The binder covered a largely hydrophobic surface of an N-acetyltransferase from Bacillota, running from the N-terminal helix across an exposed β-strand edge to a neighbouring helix and strand. It was an antibody Fv, with a heavy and a light variable domain.

Target sequence: MSDAIREILSFGFNQLGSVRIQAFVCTENVASTEILKKFKFKEEGCLRQFECHSVTGECKDMWVYGLLNTEFQK

Starting design: VH: EVQLVESGGGLVQPGGSLRLSCAASGFPIKYNSMHWVRQAPGKGLEWVASIDTYYGDTSYADSVKGRFTISADTSKNTAYLQMNSLRAEDTAVYYCARQLPPIDGIYLALEDSIYWGQGTLVTVSS VL: DIQMTQSPSSLSASVGDRVTITCRASQSIGFRLAWYQQKPGKAPKLLIYSASNLQSGVPSRFSGSRSGTDFTLTISSLQPEDFATYYCQQYASSLLWTFGQGTKVEIK

Here is the predicted structure of the unmutated complex.
């Protein structure tokens, strides 16, 4: 799983030349949030009740993270 | 440089078969979803089929179920669309596209999250 | 299945006009909506990904926004090269894509 994230980040930063990459994750997903922190993503905010389930109506908060090209370790 | 190159299109009689290829370069197709989209002359875009290259899960539009099969060979970095029992209404330009899917609930927003090839023409005519 | 209802099906506008095209998703898709421009005889060109993110090389007069399941593509000042057909597309699932019906933008 970390290998997949690394490949995608390398593609975005090294192949596409992106300056920054955003990541979104449900606030309840601690395991994935820790993976983002491992890659040095910085928390940039919380989108409250951002995604709602179309059947149950349950809405979830989403963390917003960002990573800059200059911060990415190849 | 990232490229998707479709091939295998051509003229075929109704009831015939064709196999389309989508060769990827500049990125590995593993951990990506691959899609086929078609556009009949003068019509809009129509999704045809998708494959998750990791688990091999597939899905199809109702119009092609039972006749078309999507597959991928990650060692050749190529996706395929096998088209059987072709009909005149299958005449279209067929595009291959790739999508960066969420990874364990992480949604990465980056340029070229969806990337398209240039298409290959399939004509089904007597 | 997720349906995308795009409106209008066509519109006429003049150079310099502000143009707005909308798509409504039949259920929540988050921000996983793309906008495409297509000119006759050409492959679709990605304009907007993730509902509001501008693809590299696309002029800043194009913008996208989301309100719930309603999505909007705006061209702030229409240019001659913007006369084309525009499509929205949901990609919330890695195994199911849905396109809007398209909006043809024509010169007035």
């Amino acid at each position: 799983m970390s290998d997949a994230i690394r490949e995608i980040l390398s593609f975005g930063f090294n192949q596409l030349g992106s300056v920054r990459i955003q990541a979104f994750v449900c606030t309840e997903n601690v395991a994935s949030t820790e993976i983002l922190k491992k890659f040095k993503f910085k928390e940039e905010g919380c989108l409250r009740q951002f995604e709602c389930h179309s059947v149950t109506g349950e809405c979830k908060d989403m963390w917003v993270y960002g990573l800059l090209n200059t911060e990415f370790q190849k | 440089e990232v490229q998707l190159v479709e091939s295998g299109g051509g003229l075929v009689q109704p009831g015939g078969s064709l196999r389309l290829s989508c060769a990827a370069s500049g990125f590995p197709i593993k951990y990506n979803s691959m899609h086929w989209v078609r556009q009949a002359p003068g019509k809009g875009l129509e999704w045809v089929a998708s494959i998750d290259t990791y688990y091999g899960d597939t899905s199809y539009a109702d119009s092609v179920k039972g006749r078309f099969t999507i597959s991928a060979d990650t060692s050749k970095n190529t996706a395929y669309l096998q088209m059987n029992s072709l009909r005149a209404e299958d005449t279209a330009v067929y595009y291959c596209a790739r999508q960066l899917p969420p990874i364990d609930g992480i949604y990465l927003a980056l340029e070229d999250s969806i990337y398209w090839g240039q298409g290959t023409l399939v004509t089904v005519s007597s | 299945d997720i349906q995308m209802t795009q409106s209008p099906s066509s519109l006429s506008a003049s150079v310099g006009d502000r143009v707005t095209i909308t798509c409504r998703a039949s259920q929540s898709i988050g921000f996983r909506l793309a906008w495409y421009q297509q000119k006759p005889g050409k492959a679709p060109k990605l304009l907007i990904y993730s509902a509001s993110n501008l693809q590299s090389g696309v002029p800043s007069r194009f913008s996208g926004s989301r309100s719930g399941t309603d999505f909007t593509l705006t061209i702030s000042s229409l240019q001659p090269e913007d006369f084309a057909t525009y499509y929205c597309q949901q990609y919330a699932s890695s195994l199911l894509w849905t396109f809007g019906q398209g909006t043809k933008v024509e010169i007035k």

Numbering runs sequentially along each chain. Binder residues are marked heavy or light, and unmarked residues belong to the target. All structures and binding effects here were predicted by a model, and none was measured.

At the start, heavy CDR3 lay against Ile5, Ile8 and Ile21 and formed backbone hydrogen bonds with Gln22 and Phe24 on the strand. Heavy CDR1 met the first helix, while light CDR1 reached Phe24, Phe50 and Glu51.

## Mutant 1

Heavy Y31F + I103Y made predicted binding weaker than in the starting design. Heavy Phe31 kept the contacts with Ala4 and Glu7. In CDR3, heavy Tyr103 reached Met1 and Ala4 and retained Ile8, but both it and heavy Ile106 lost Ile5. The ring may have fitted this helix face less well than the branched isoleucine.

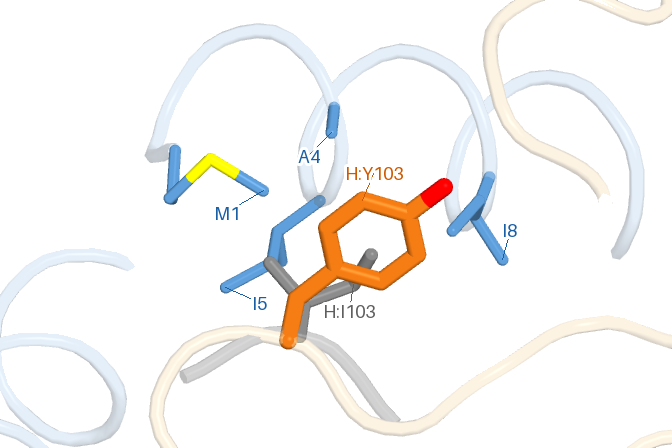
Heavy I103Y beside Met1, Ala4, Ile5 and Ile8, with the old side chain gray, the new one orange and target residues blue. Dashes in these pictures mark polar contacts in a single prediction; the text follows the consensus of the predictions, so the two can differ.

## Mutant 2

With heavy K30F + I103Y + Y107F + light F31L, computed binding went down. Heavy Phe30 found no stable partner, while heavy Phe107 and light Leu31 preserved their predecessors' contacts. Heavy Tyr103 again gave up Ile5, making it a suspect, though it was never tested alone.

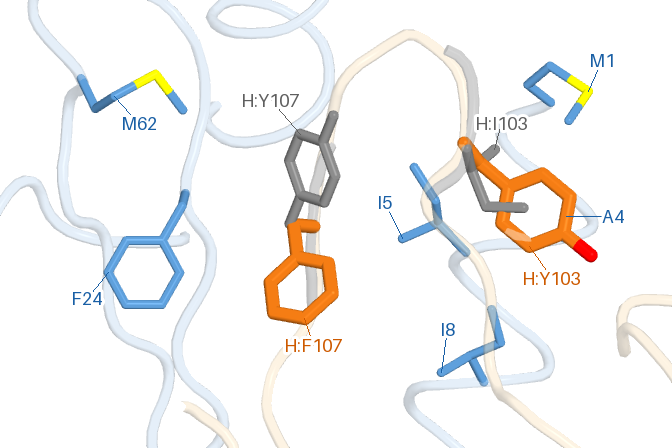
Heavy I103Y + Y107F with Met1, Ala4, Ile5, Ile8 and Phe24.

## Mutant 3

Heavy F27V + Y31D + D104L + light S28D was predicted to be severely damaging. Removing the heavy CDR1 rings cost their contacts with Phe11, Ala4 and Glu7, and light Asp28 lost the serine's hydrogen bond to the Cys52 backbone. Heavy Leu104 kept the aspartate's contacts, so the harm probably lay elsewhere.

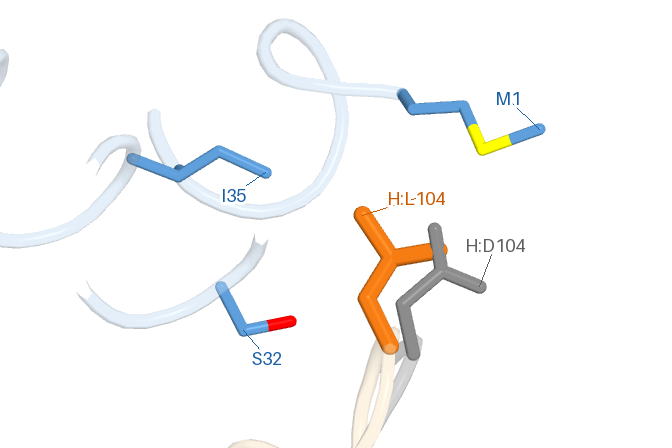
Heavy D104L near Met1, Ser32 and Ile35.

## Mutant 4

Heavy D104L + Y107F left predicted binding essentially unchanged. Heavy Leu104 still hydrogen-bonded to Asn29 and Ser32, as did heavy Phe107 to Phe24, although its packing there loosened. These bonds used the binder's backbone, which may explain why the carboxylate and hydroxyl were dispensable.

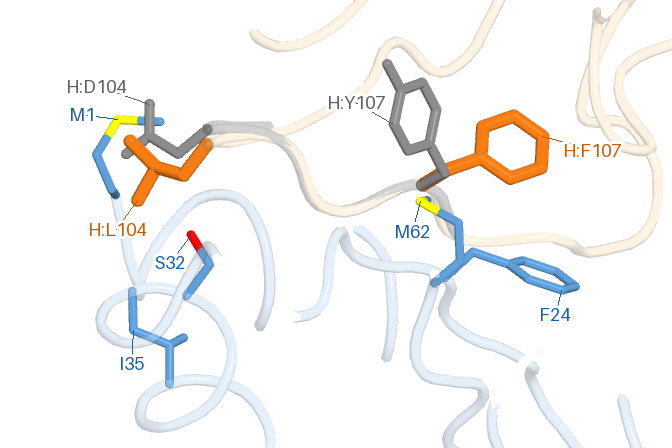
Heavy D104L + Y107F with Met1, Phe24, Ser32 and Ile35.

## Mutant 5

Heavy L110F + light R32F was predicted to be tolerated, with no clear gain. The leucine had rested against Ile21, and heavy Phe110 added Ile8, Phe11, Gly12 and Leu16. Meanwhile, light Phe32 forfeited the salt bridge to Glu51. Better burial and a lost charge pair may have cancelled out.

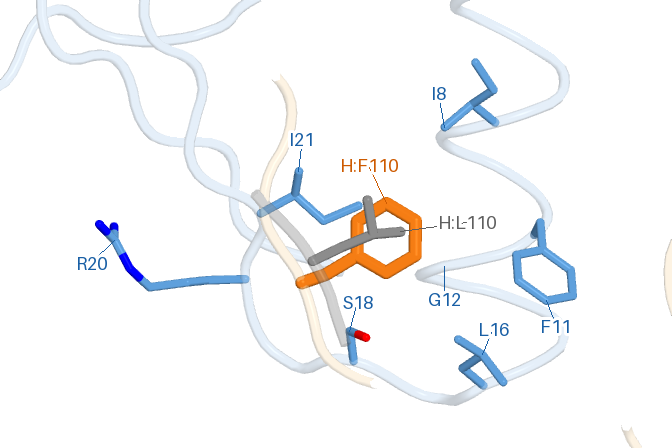
Heavy L110F among Ile8, Phe11, Gly12, Leu16 and Ile21.

## Mutant 6

Computed binding fell steeply with heavy L100N + D104E + L108I + L110R. Heavy Asn100 left Ile8, heavy Glu104 lost the bond to Asn29, and heavy Ile108 no longer reached Ile21 or Ala23. Heavy Arg110 only grazed the hydrophobic patch, an unlikely home for a charge.

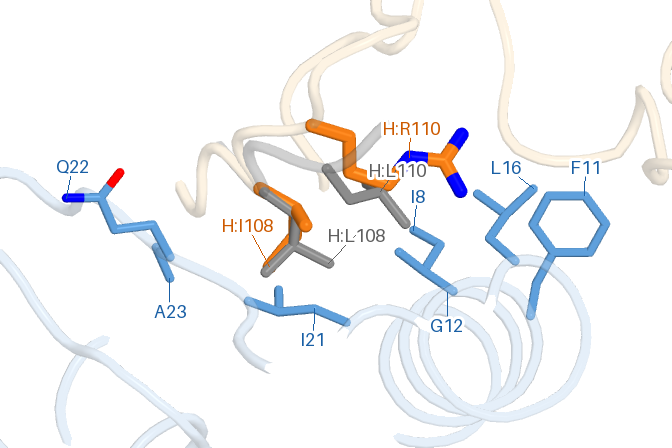
Heavy L108I + L110R near Ile8, Phe11, Leu16, Ile21 and Ala23.

## Mutant 7

Heavy D104T + G105T was far less likely to bind, by the model, which could not place the antibody reliably. Heavy Gly105 had sat close to Phe24, Val25 and Asn29. Adjacent β-branched residues may have crowded this spot or distorted the backbone that bonded to Asn29 and Ser32.

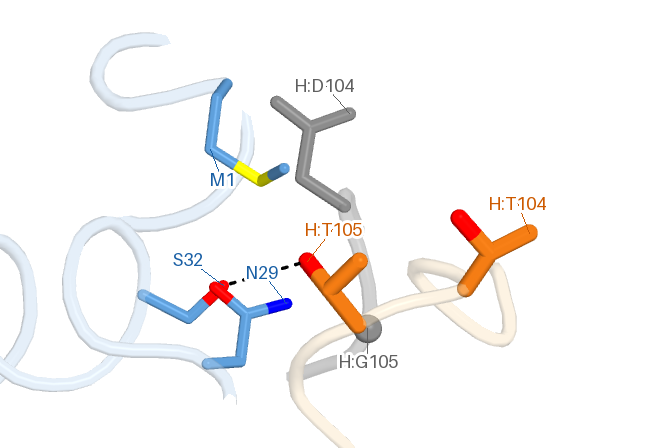
Heavy D104T + G105T near Met1, Asn29 and Ser32.

## Mutant 8

Heavy D104G + L110M made predicted binding stronger, and both substitutions entered the running best. Heavy Gly104 gave up Met1 but kept the backbone bonds to Asn29 and Ser32. Heavy Met110 held Ile21 and added Phe11 and Gly12. Its flexible, nonpolar chain plausibly filled the patch better, although the glycine may also have contributed.

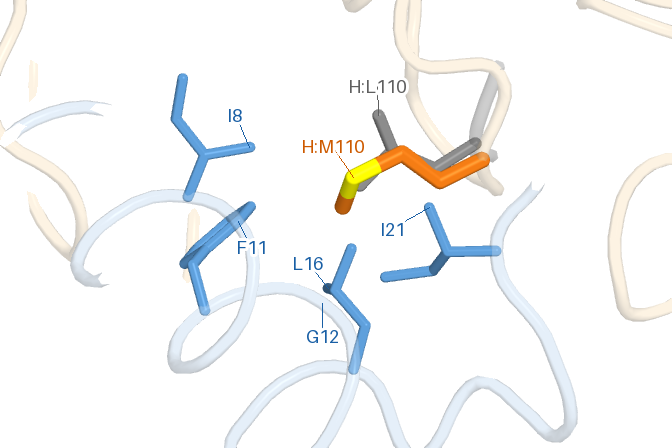
Heavy L110M among Ile8, Phe11, Gly12, Leu16 and Ile21.

## Mutant 9

Against this new running best, heavy F27D + L100I + G105A + light F31H made predicted binding much weaker. No trustworthy complex emerged, so the cause was uncertain. The substitutions put polar groups where rings had met Phe11, Phe24 and Phe50, reshaped a contact with Ile8, and again enlarged heavy Gly105.

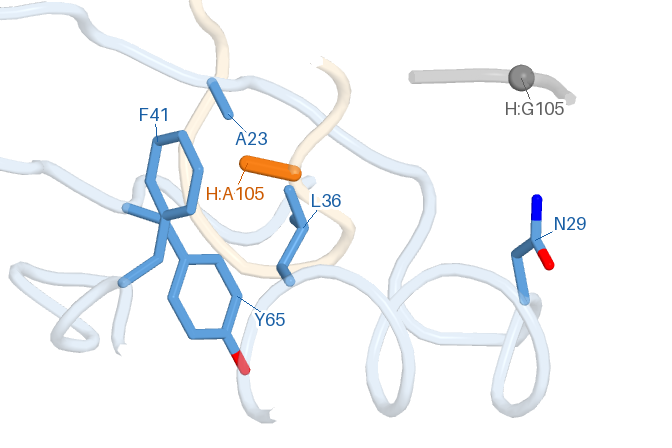
Heavy G105A laid onto the earlier design's pose, near Ala23, Asn29, Leu36 and Phe41.

## Mutant 10

Heavy Y107F + D112G + light F31V + Q55N was predicted to be advantageous and became the running best. Heavy Phe107 regained close contact with Phe24. Light Val31 let go of Leu47 but retained Phe24 and Phe50, while light Asn55 stayed out of contact. Heavy Leu100 and heavy Tyr115 now reached Phe11, perhaps because heavy Gly112 made room. No substitution could be credited alone.

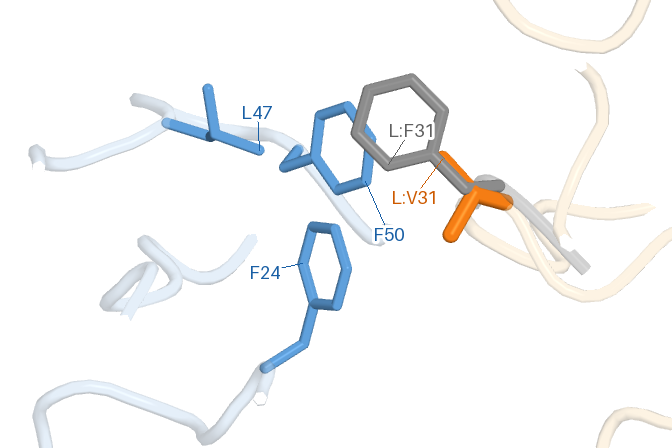
Light F31V beside Phe24, Leu47 and Phe50.

## Mutant 11

Heavy Y31N + L100K + F107L + G112Y sent computed binding sharply down, and the model found no dependable arrangement. Rings that had met Ala4, Glu7 and Phe24 were removed, a charge replaced the leucine against Ile8 and Phe11, and bulk arrived near Leu16. Any of these could have been responsible.

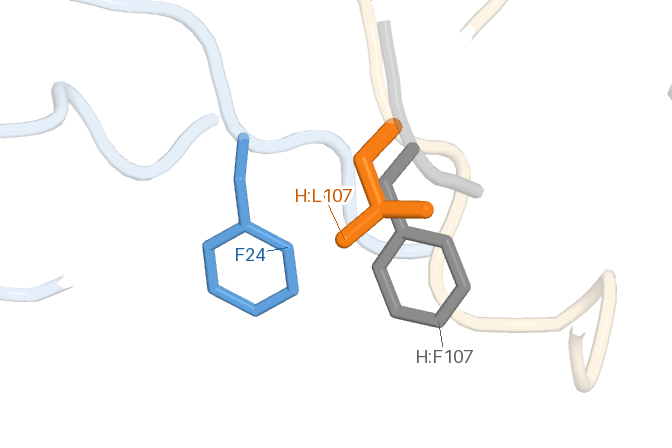
Heavy F107L beside Phe24.

## Mutant 12

Predicted binding was much weaker for heavy Y31H + G105S + G112M + light G30K, despite new contacts. Heavy Ser105 hydrogen-bonded to Asn29 and Ser32, heavy Met112 met Leu16, and light Lys30 reached Glu51. However, heavy His31 only brushed the first helix, heavy Tyr54 lost Met1 and Ala4, and heavy Leu100 lost Phe11. Filling the glycine positions may have shifted the loops.

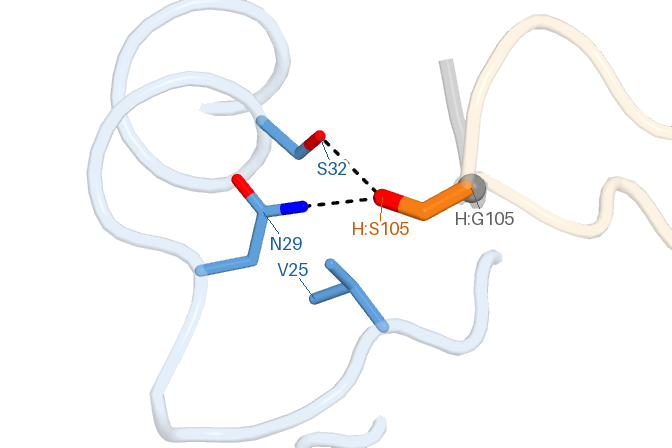
Heavy G105S near Val25, Asn29 and Ser32.

## Mutant 13

Heavy G112A + light V31I was less likely to bind, by the model. Light Ile31 matched the valine's contacts with Phe24 and Phe50. Heavy Ala112 no longer approached Phe11, and heavy Leu100 and heavy Tyr115 lost it too, suggesting that even a methyl group disturbed this corner.

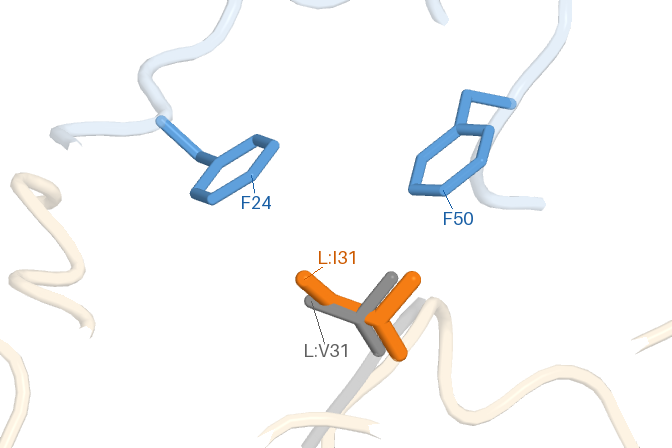
Light V31I beside Phe24 and Phe50.

## Mutant 14

Heavy M110W + light V31A was predicted to be highly damaging. Heavy Trp110 gained Phe11, Gly12 and Leu16 but lost Ile8, and hydrogen bonds from heavy Gly26 to Gln15 and heavy Tyr54 to Met1 disappeared. Light Ala31 fell short of Phe24. One side chain may have been too large and the other too small.

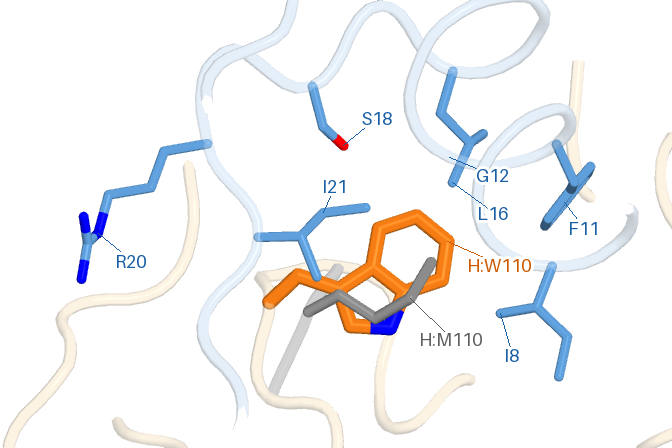
Heavy M110W among Ile8, Phe11, Gly12, Leu16 and Ile21.

## Mutant 15

With heavy Y54R + I106D + F107G + light R32I, computed binding dropped greatly and no credible pose remained. The replaced side chains had engaged Met1 and Ala4, Ser32 and Leu36, Phe24, and Glu51, respectively. Their combined loss probably removed too much support, and an aspartate would be costly to bury beside Leu36.

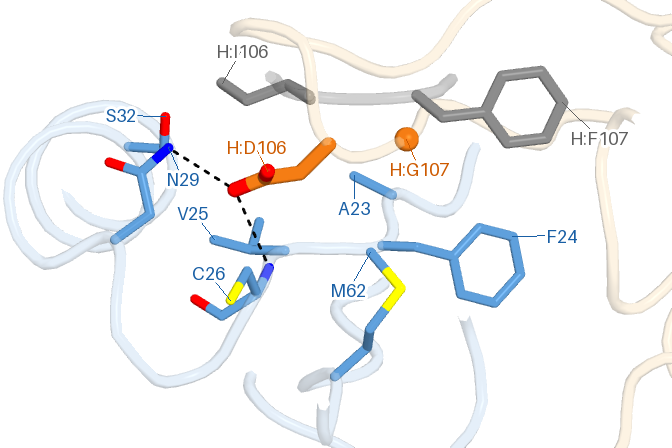
Heavy I106D + F107G near Ala23, Phe24, Asn29 and Ser32.

## Mutant 16

Heavy Y31H + Y115E made little difference to predicted binding and was not carried forward. Heavy His31 kept Ala4 but lost Glu7, and heavy Glu115 left Phe11. Those contacts seemed expendable here, so the histidine alone probably did not explain mutant 12.

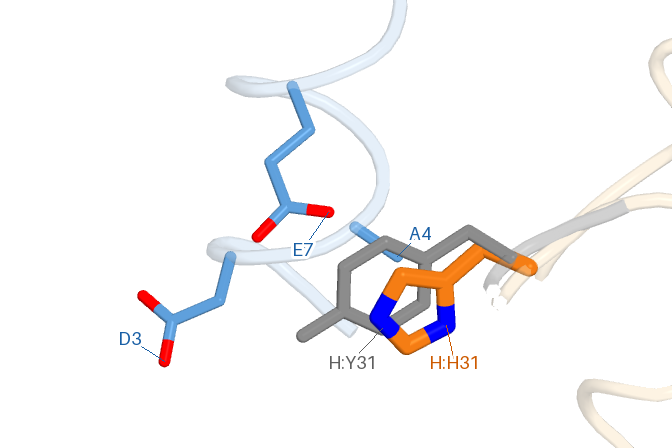
Heavy Y31H beside Asp3, Ala4 and Glu7.

## Mutant 17

Heavy Y31K + light G30P weakened predicted binding. Despite nearby Asp3 and Glu7, heavy Lys31 formed no lasting contact, and heavy Gly26 and heavy Tyr54 lost their hydrogen bonds. Light Pro30 gained contact with Glu51. A ring at heavy position 31 may have helped seat its neighbours, though the proline could share the blame.

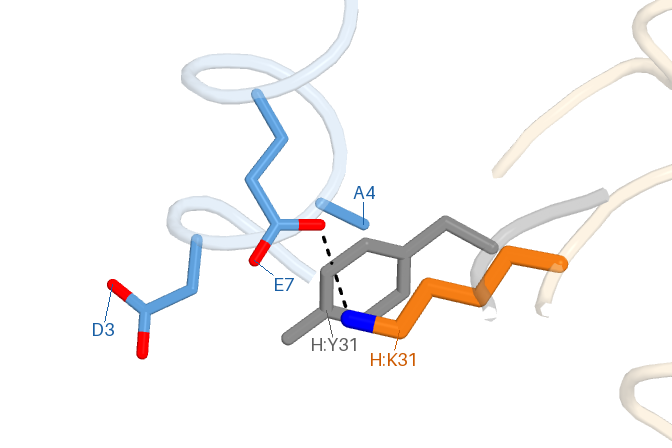
Heavy Y31K beside Asp3, Ala4 and Glu7.

## The final design

Mutant 10 was the overall best, carrying heavy D104G + Y107F + L110M + D112G + light F31V + Q55N. Its predicted binding was much stronger than at the start, and its interface was modelled with confidence.

Final design: VH: EVQLVESGGGLVQPGGSLRLSCAASGFPIKYNSMHWVRQAPGKGLEWVASIDTYYGDTSYADSVKGRFTISADTSKNTAYLQMNSLRAEDTAVYYCARQLPPIGGIFLAMEGSIYWGQGTLVTVSS VL: DIQMTQSPSSLSASVGDRVTITCRASQSIGVRLAWYQQKPGKAPKLLIYSASNLNSGVPSRFSGSRSGTDFTLTISSLQPEDFATYYCQQYASSLLWTFGQGTKVEIK

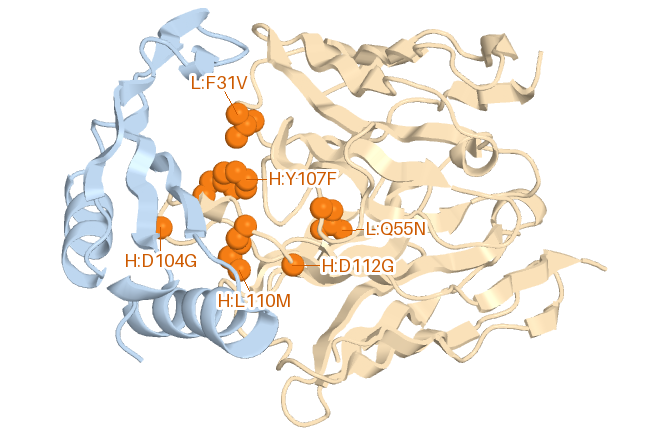
The final complex, with the target pale blue, the binder pale orange and side chains that differ from the start as orange spheres.

Since substitutions always came in groups, preferences at single positions remained inferences. The predictions favored a nonpolar core over Ile5, Ile8, Phe11, Ile21 and Leu36, supplied by heavy Phe27, Leu100, Ile103, Ile106, Leu108 and Met110. They also favored backbone pairing of heavy positions 107 and 109 with Phe24 and Gln22, an aromatic side chain at heavy 107, and rings at heavy 31 and 54 against the first helix.

Glycine suited heavy positions 104, 105 and 112, although 104 also accepted aspartate or leucine. In the light chain, the favored arrangement placed Val31 against the target's Phe24 and Phe50, Ser28 against its backbone, and Arg32 beside its Glu51, though that salt bridge did not appear essential.

The predictions argued against charges in the hydrophobic core, any side chain at heavy 105, tyrosine at heavy 103, and tryptophan at heavy 110 paired with alanine at light 31. They favored a close, nonpolar fit that left the backbone hydrogen bonds intact.